# Nanobody design against small ubiquitin-related modifier

Target, small ubiquitin-related modifier: MGSGGLENKEGLPKESKPPGNDSGDRKDGEYIKLKVIGQDNSEIHFKVKMTTQLKKLKESYCQRQGVPMNSLRFLFEGQRIGDHQTPKELGMEDEDVIEVYQEQTGGKTSV

Starting nanobody (both chains are numbered sequentially): EVQLVESGGGVVQPGGSLRLSCVASRIIISNNIMAWYRQTPGNQRDWLATIITPDRLNYADSVKGRFTVSRDNAKNTVYLQMNSLRPEDTALYYCRDQDPNYWGQGTLVTVSS

The predicted pose of the binder on its target:
């Protein structure tokens, strides 16, 4: 444990558990955490099963924000997520990010 | 009306290759998440592959390494290149636009000797 020597270990030696060791044999019932980030940089985290349709996440987020479902668009990797898609089909992993924007053509509703 | 039309199915021997096309009309798919599914009689449609961006692709374990999804935005078309085909790949193949939610009519692939 040195002291003062900071762990400026950006180039940390490596420790770490093997990174892809859990290489994607993820169980269908397993939960992952998704970070939903609004335009104000707020983050809300959702735990979802790999097989759960993302409509549930969209609904929960909109309910928390007090807005209708059609007032927001949800993007993964810059692309709009459909209601029936699942984390499994999108290849989502724990800590993946969903960005939320106002719907540009239908964003006239009160927020 | 919006249409997704698959083509390129046919009969092929085991180990062979086919390339399926899915052409969209009345909707631009260049910024949409697109996916391929297949269905055998009496079963639900099975997800096979998703294209999110040219660099973000995802595959079901049963086809990983043999199938490749791609997109040509100039032709408003999504492709599924199928290599090393097996008899169990025999099915009706569908493309799907997830949002808005549209399905194609399907194209039949038969892998048999």
């Amino acid at each position: 444990m040195g002291s003062g020597g900071l762990e400026n270990k950006e180039g940390l030696p490596k420790e770490s558990k093997p990174p892809g060791n859990d290489s994607g044999d993820r169980k269908d019932g397993e939960y992952i955490k998704l970070k939903v980030i609004g335009q104000d940089n707020s983050e809300i985290h959702f735990k979802v099963k790999m097989t759960t349709q993302l409509k549930k996440l969209k609904e929960s987020y909109c309910q928390r924000q007090g807005v209708p479902m059609n007032s927001l668009r949800f993007l993964f990797e810059g692309q709009r997520i459909g209601d029936h898609q699942t984390p499994k089909e999108l290849g989502m992993e724990d800590e993946d990010v969903i960005e939320v924007y106002q719907e540009q053509t239908g964003g006239k509703t009160s927020v | 009306e919006v249409q997704l039309v698959e083509s390129g199915g046919g009969v092929v021997q085991p180990g062979g290759s086919l390339r399926l096309s899915c052409v969209a009309s009345r909707i631009i798919i260049s910024n949409n998440i697109m996916a391929w599914y297949r269905q055998t009689p009496g079963n639900q449609r099975d997800w096979l592959a998703t294209i999110i961006t040219p660099d973000r692709l995802n595959y079901a374990d049963s086809v990983k390494g043999r199938f490749t999804v791609s997109r040509d935005n100039a032709k408003n078309t999504v492709y599924l290149q199928m290599n090393s085909l097996r008899p169990e790949d025999t099915a009706l193949y569908y493309c799907r636009d997830q949002d808005p939610n549209y399905w194609g009519q399907g194209t039949l692939v038969t892998v048999s000797s």

Every structure here is computed, and every gain, loss or unchanged result is an estimate rather than a measurement.

## CDR1 position 33 and CDR2 position 56

Trial 1 makes the replacement I33L in the binder, and the predicted effect is negative. Like isoleucine, leucine lies against target Gln79, Gln85 and Leu90, but the surrounding contacts shift: some form, while binder Ile52, Asn58 and Gln98 each lose one. Moving the side chain's branch point may change how the nanobody sits. The starting design remains the parent sequence.

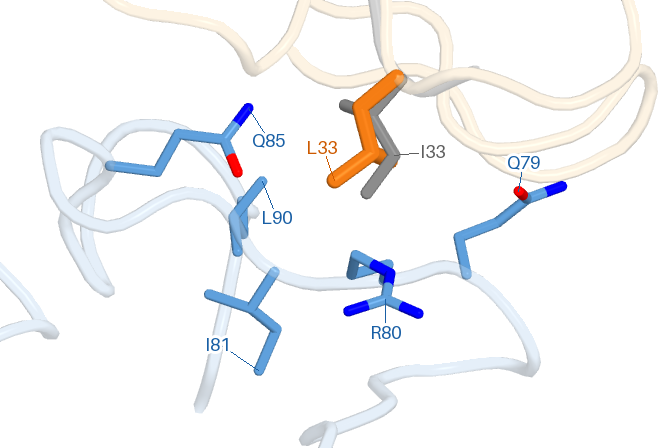
I33L near target Gln79, Gln85 and Leu90, with the old binder laid onto the new pose, the old side chain gray, the new one orange and target residues blue. Here and below, any dashes link polar atoms that lie close in one sampled model; the text goes by what most predictions agree on, which may be fewer bonds.

In trial 2, I33Y brings a large predicted loss. Tyrosine cannot be placed reliably, so its contacts are unknown. Its ring may be too bulky for the space isoleucine fills between target Gln79, Gln85 and Leu90.

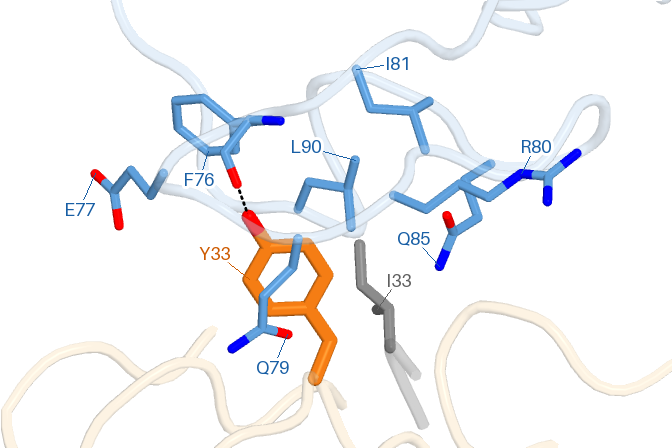
I33Y with target Phe76, Gln79, Gln85 and Leu90.

R56W, in trial 3, is predicted to destabilize the complex strongly. Binder Arg56 rests on target Phe76 and Glu77, hydrogen-bonds to the Gly91 backbone and forms a salt bridge with Asp96. Tryptophan's position is uncertain, but a neutral ring cannot supply that charge pairing, which plausibly contributes to the loss.

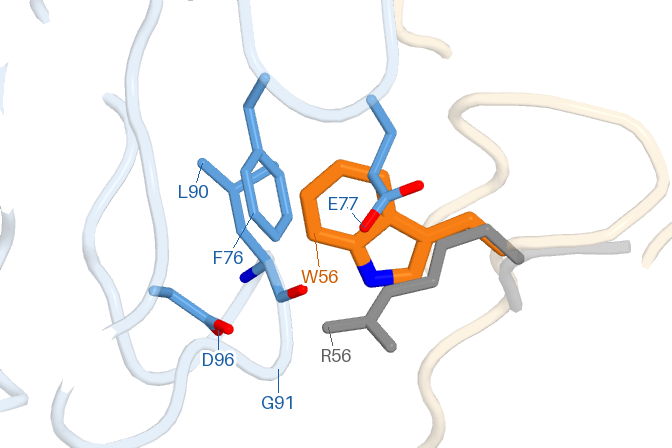
R56W laid onto the earlier design's pose, beside target Phe76, Glu77, Gly91 and Asp96.

Trial 4, I33V, gives a predicted loss. Valine keeps isoleucine's branching but is one carbon smaller, and it only grazes target Gln79, Arg80, Gln85 and Leu90. It appears too short to pack as isoleucine does.

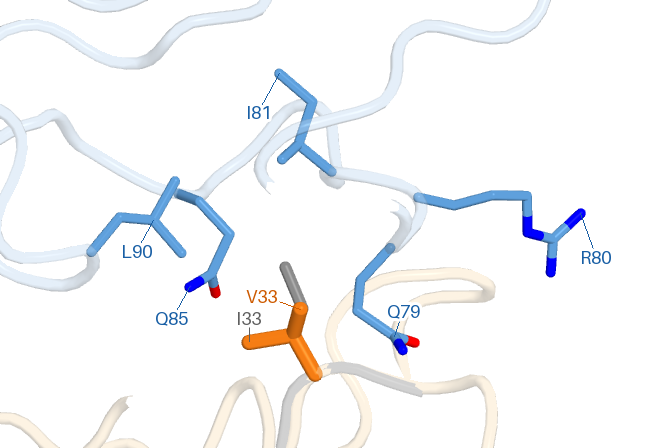
I33V with target Gln79, Arg80, Gln85 and Leu90.

## CDR3 position 98

The predicted effect of Q98N in trial 5 is positive. Binder Gln98 leans on target Gln85, whereas the shorter asparagine hydrogen-bonds to the backbone of target Arg80. The backbones of binder Ser30 and Ile52 also gain hydrogen bonds to target Gln79, suggesting that a shorter side chain lets the other loops settle. Q98N joins the parent sequence.

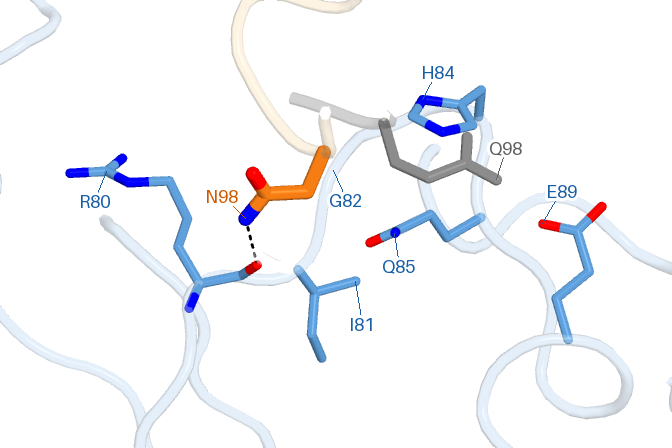
Q98N with target Arg80, Gly82, His84 and Gln85.

## CDR1, with positions 58 and 98

Trial 6 pairs I28S with I33L and produces a large predicted loss. Binder position 28 has no lasting target contact before or after. Leu33 keeps target Gln79 and Gln85 but loses the hydrophobic Leu90, and binder Ile52 stops packing against Gln79. The contacts point toward position 33, though this trial does not separate the replacements.

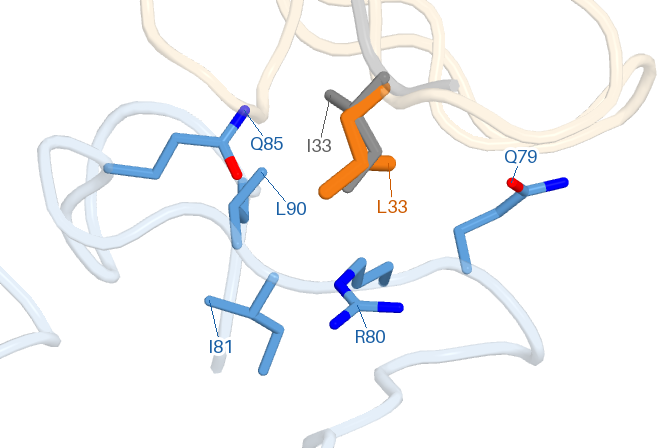
I33L in trial 6, with target Gln79, Gln85 and Leu90.

Together, N32S and I33L in trial 7 have a strongly negative predicted effect. Binder residue 32 brushes target Gln79 in either form, and Leu33 keeps isoleucine's partners. The contacts do not explain this result.

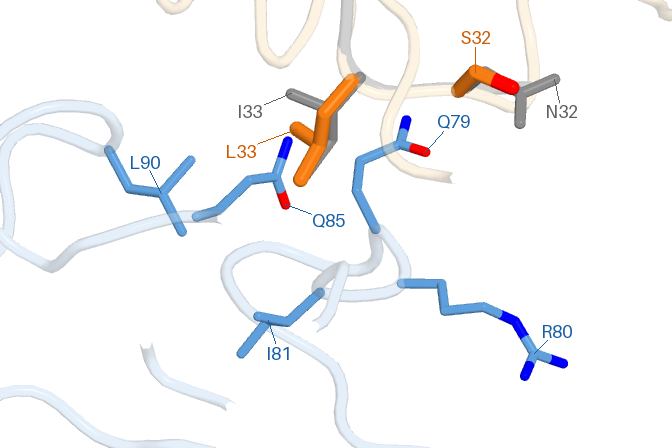
I33L and N32S near target Gln79, Gln85 and Leu90, with the old binder laid onto the new pose.

Trial 8 combines N58S with the reversion N98Q and is predicted to destabilize the complex greatly. Binder Asn58 hydrogen-bonds to the backbones of target Lys88 and Glu89, while the shorter serine reaches only Glu89. Gln98 returns to target Gln85, giving up the bond to Arg80, and binder Ser30 loses its bond to target Gln79. Both replacements may contribute.

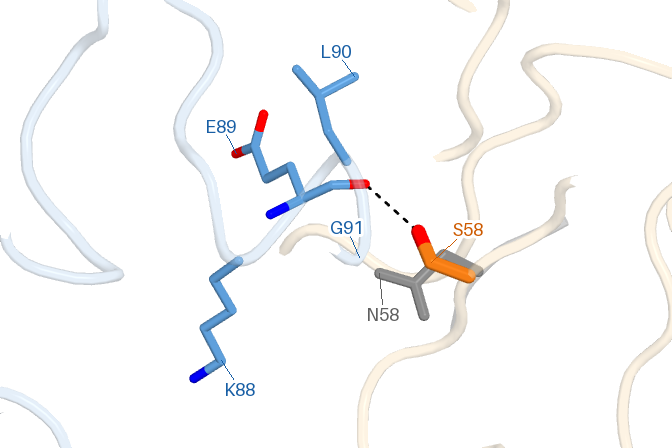
N58S with target Lys88, Glu89, Leu90 and Gly91.

Trial 9 applies I33L alone to the Asn98 parent sequence, with a large predicted loss. Leucine no longer reaches target Gln85, and the backbone bonds from binder Ser30 and Ile52 to target Gln79 disappear. I33L is thus enough to cause a loss like those in trials 6 and 7, although its companions there are not necessarily harmless.

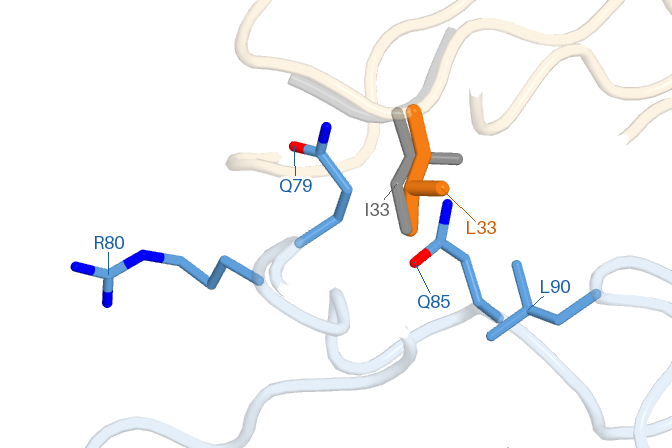
I33L in trial 9, with target Gln79, Arg80, Gln85 and Leu90.

I28L, in trial 10, leaves predicted stability about the same. Neither side chain holds a contact with the target, which fits the neutral result. The parent sequence keeps Ile28.

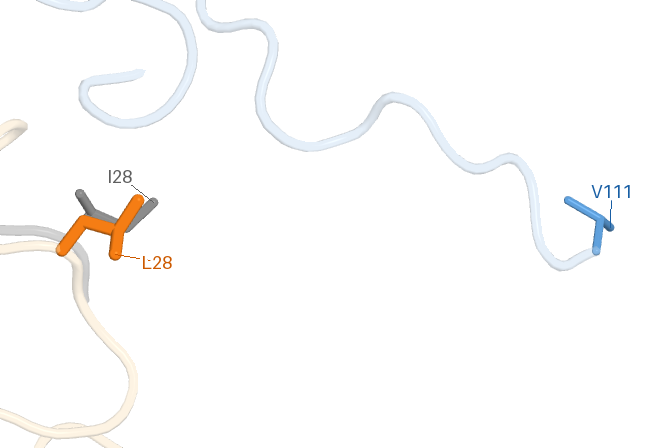
I28L with target Val111.

For I33T with N98T, trial 11, the predicted effect is strongly negative. The smaller, more polar Thr33 only skims the surface that isoleucine packs against. Binder Thr98 bonds to target Gln85 instead of the Arg80 backbone, and binder Ser30 loses its bond to target Gln79. The weak packing recalls I33V, but either replacement could be responsible.

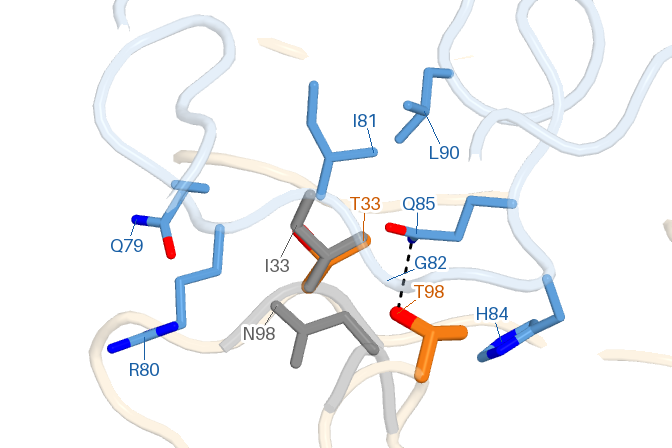
N98T and I33T with target Gln79, Arg80, Gln85 and Leu90.

Trial 12 pairs I28S with N98G and yields a predicted gain. Binder position 28 still forms no persistent contact. Gly98 gives up the bond to target Arg80 and only lightly meets Gly82, Asp83 and Gln85. Meanwhile, the binder Asn32 backbone gains a bond to target Gln79 and binder Ile52 reaches target Glu77, though binder Tyr37 packs less against target Glu89. Glycine's small size or flexibility may help the loops settle, but its effect is not isolated. Both replacements enter the parent sequence.

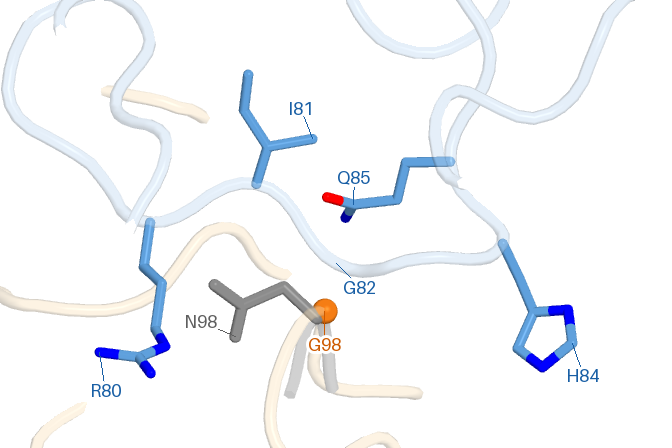
N98G with target Arg80, Gly82, His84 and Gln85.

## CDR3 against target Arg80 to Gln85

In trial 13, R96L and G98L are predicted to destabilize the complex substantially. Both leucines turn glancing contacts into packing, Leu96 against target His84 and Leu98 against target Arg80, Ile81 and Gln85. However, binder Ser30 and Ile52 lose their backbone bonds to target Gln79. Added bulk in CDR3 may buy local contact at the expense of the other loops.

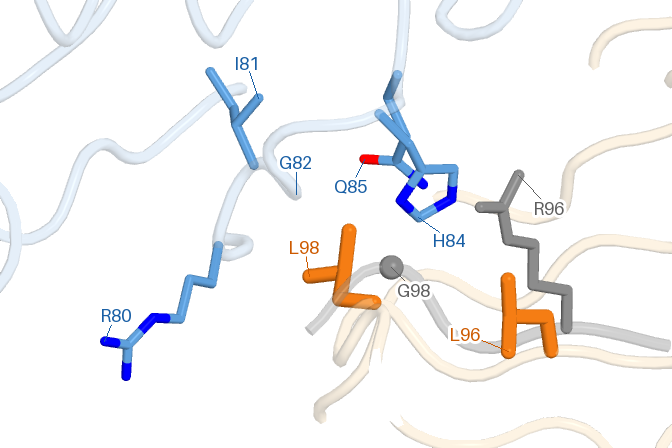
G98L and R96L with target Arg80, Ile81, His84 and Gln85.

Trial 14, D99Y, is predicted to be roughly neutral. Binder Asp99 both packs against target Arg80 and forms a salt bridge with it, while tyrosine keeps only the packing. An aromatic ring against arginine may make up for the lost charge pair. Asp99 stays in the parent sequence.

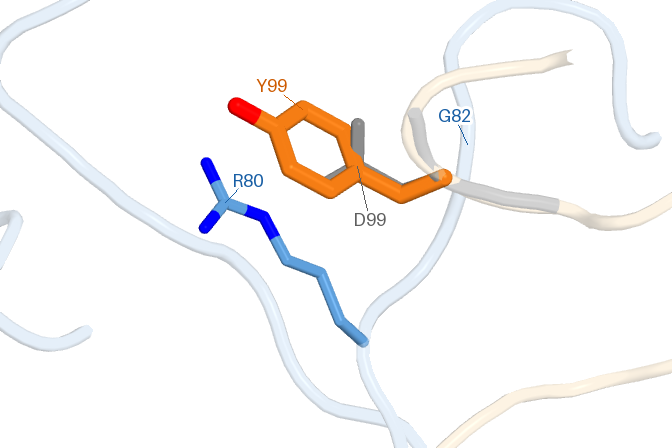
D99Y with target Arg80 and Gly82.

G98I and N101S bring a large predicted loss in trial 15. In the parent sequence, Gly98 lies close to target Gly82, Asp83 and Gln85, and binder Asn101 packs against and hydrogen-bonds to target His84. Neither new residue can be positioned with confidence, so crowding at 98 and insufficient reach at 101 are only possibilities.

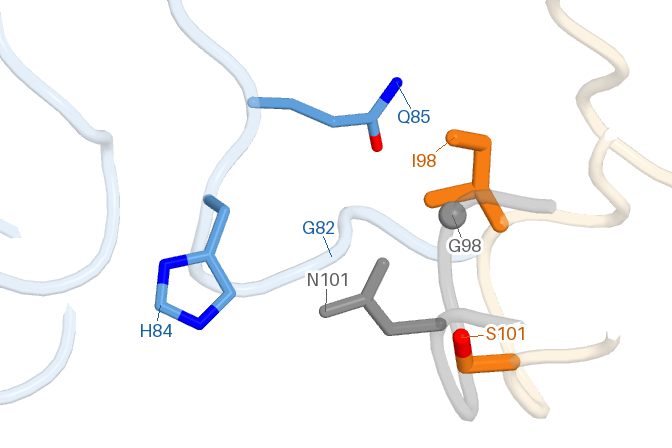
G98I and N101S with target Gly82, His84 and Gln85.

## Contacts around target Leu90, His84 and Gln79

The predicted effect of N58R in trial 16 is strongly negative. Arginine preserves the packing against target Leu90 and Gly91 but loses asparagine's hydrogen bonds to the backbones of Lys88 and Glu89, in a short target helix. Positive charge near a glutamate apparently cannot substitute for a well-placed amide.

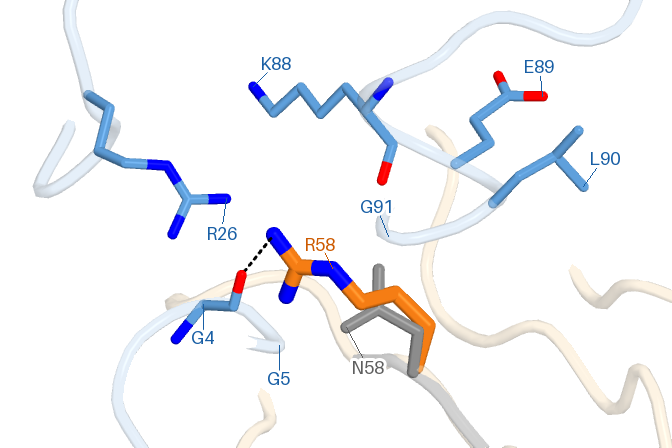
N58R near target Lys88, Glu89, Leu90 and Gly91, with the old binder laid onto the new pose.

Trial 17 combines I33L and N101L, for a large predicted loss. Leu33 adds contacts with target Arg80 and Ile81 and a backbone hydrogen bond to Gln85. Binder Leu101, however, lets go of target His84, and binder Ile52 loses both its bond and its packing with target Gln79. These losses seem to outweigh the additions, though they cannot be assigned to one replacement.

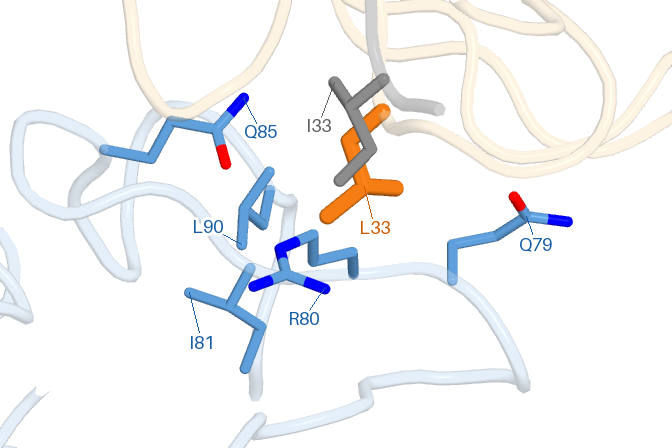
I33L in trial 17, with target Gln79, Arg80, Ile81, Gln85 and Leu90.

N58Y, in trial 18, is predicted to destabilize the complex severely. Like arginine, tyrosine lies against target Leu90 and Gly91 without bonding to the helix backbone, and binder Ile52 also loses its bond to target Gln79. Two different large side chains giving the same pattern suggests that Asn58's hydrogen bonds matter.

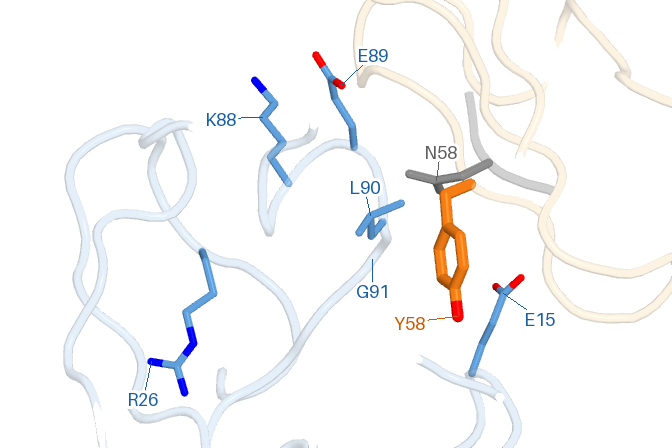
N58Y with target Lys88, Glu89, Leu90 and Gly91.

Trial 19 introduces N32D, with little predicted change. Asp32 makes only faint contact with target Gln79, and the backbone bonds to it from binder positions 30 and 32 are lost. These two bonds therefore seem dispensable here, a caution against reading too much into them in earlier trials. The parent sequence keeps Asn32.

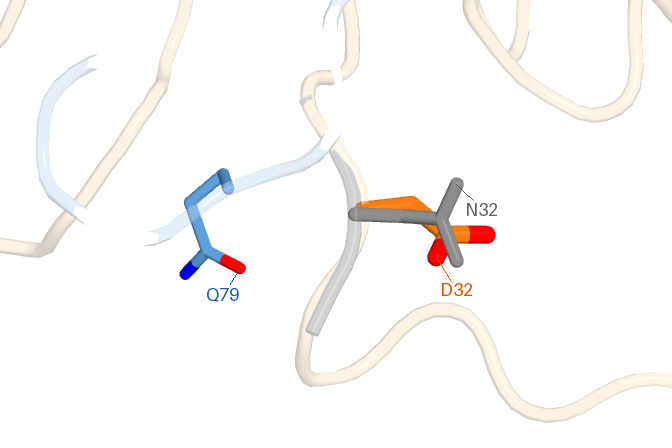
N32D with target Gln79.

## The whole interface

The best design comes from trial 12 and differs from the start by I28S and Q98G. It shows a large predicted gain over the starting nanobody, and its interface is modelled with confidence.

Final sequence: EVQLVESGGGVVQPGGSLRLSCVASRISISNNIMAWYRQTPGNQRDWLATIITPDRLNYADSVKGRFTVSRDNAKNTVYLQMNSLRPEDTALYYCRDGDPNYWGQGTLVTVSS

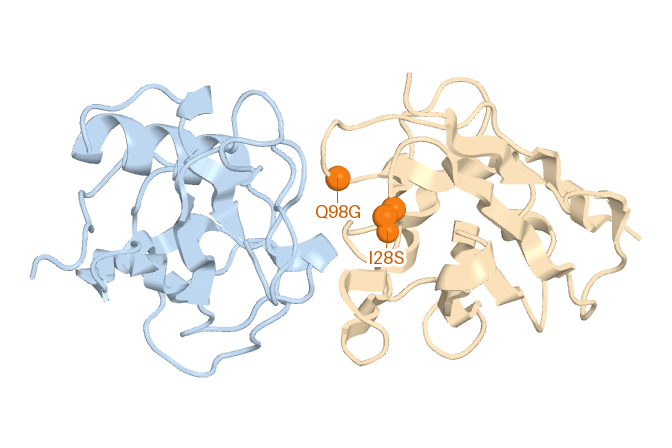
The final complex, with the target pale blue, the binder pale orange and the replacements I28S and Q98G as orange spheres.

The predictions favor a binder that covers target Phe76, Gln79, Gln85 and Leu90 with closely fitted aliphatic side chains, here Ile33 and Ile52. At position 33, isoleucine beats smaller valine, differently branched leucine and bulky tyrosine. Polar contacts flank this patch: binder Arg56 pairs with target Glu77 and Asp96, and the amide of binder Asn58 bonds to the target backbone at Lys88 and Glu89. Binder Tyr37, Trp47 and Thr50 also engage target Glu89, although they, like Ile52, are untested.

In CDR3, the predictions lean toward a small residue at 98, with asparagine preferred to glutamine and glycine best in the company of I28S. They are also consistent with keeping Asn101 against target His84, though it is replaced only in paired trials. The binder tolerates leucine at 28, aspartate at 32 and tyrosine at 99. The changes to avoid, on these predictions, are reshaping Ile33, exchanging Arg56 for a neutral aromatic ring, putting a large side chain at 58 and, less certainly, adding hydrophobic bulk at 98.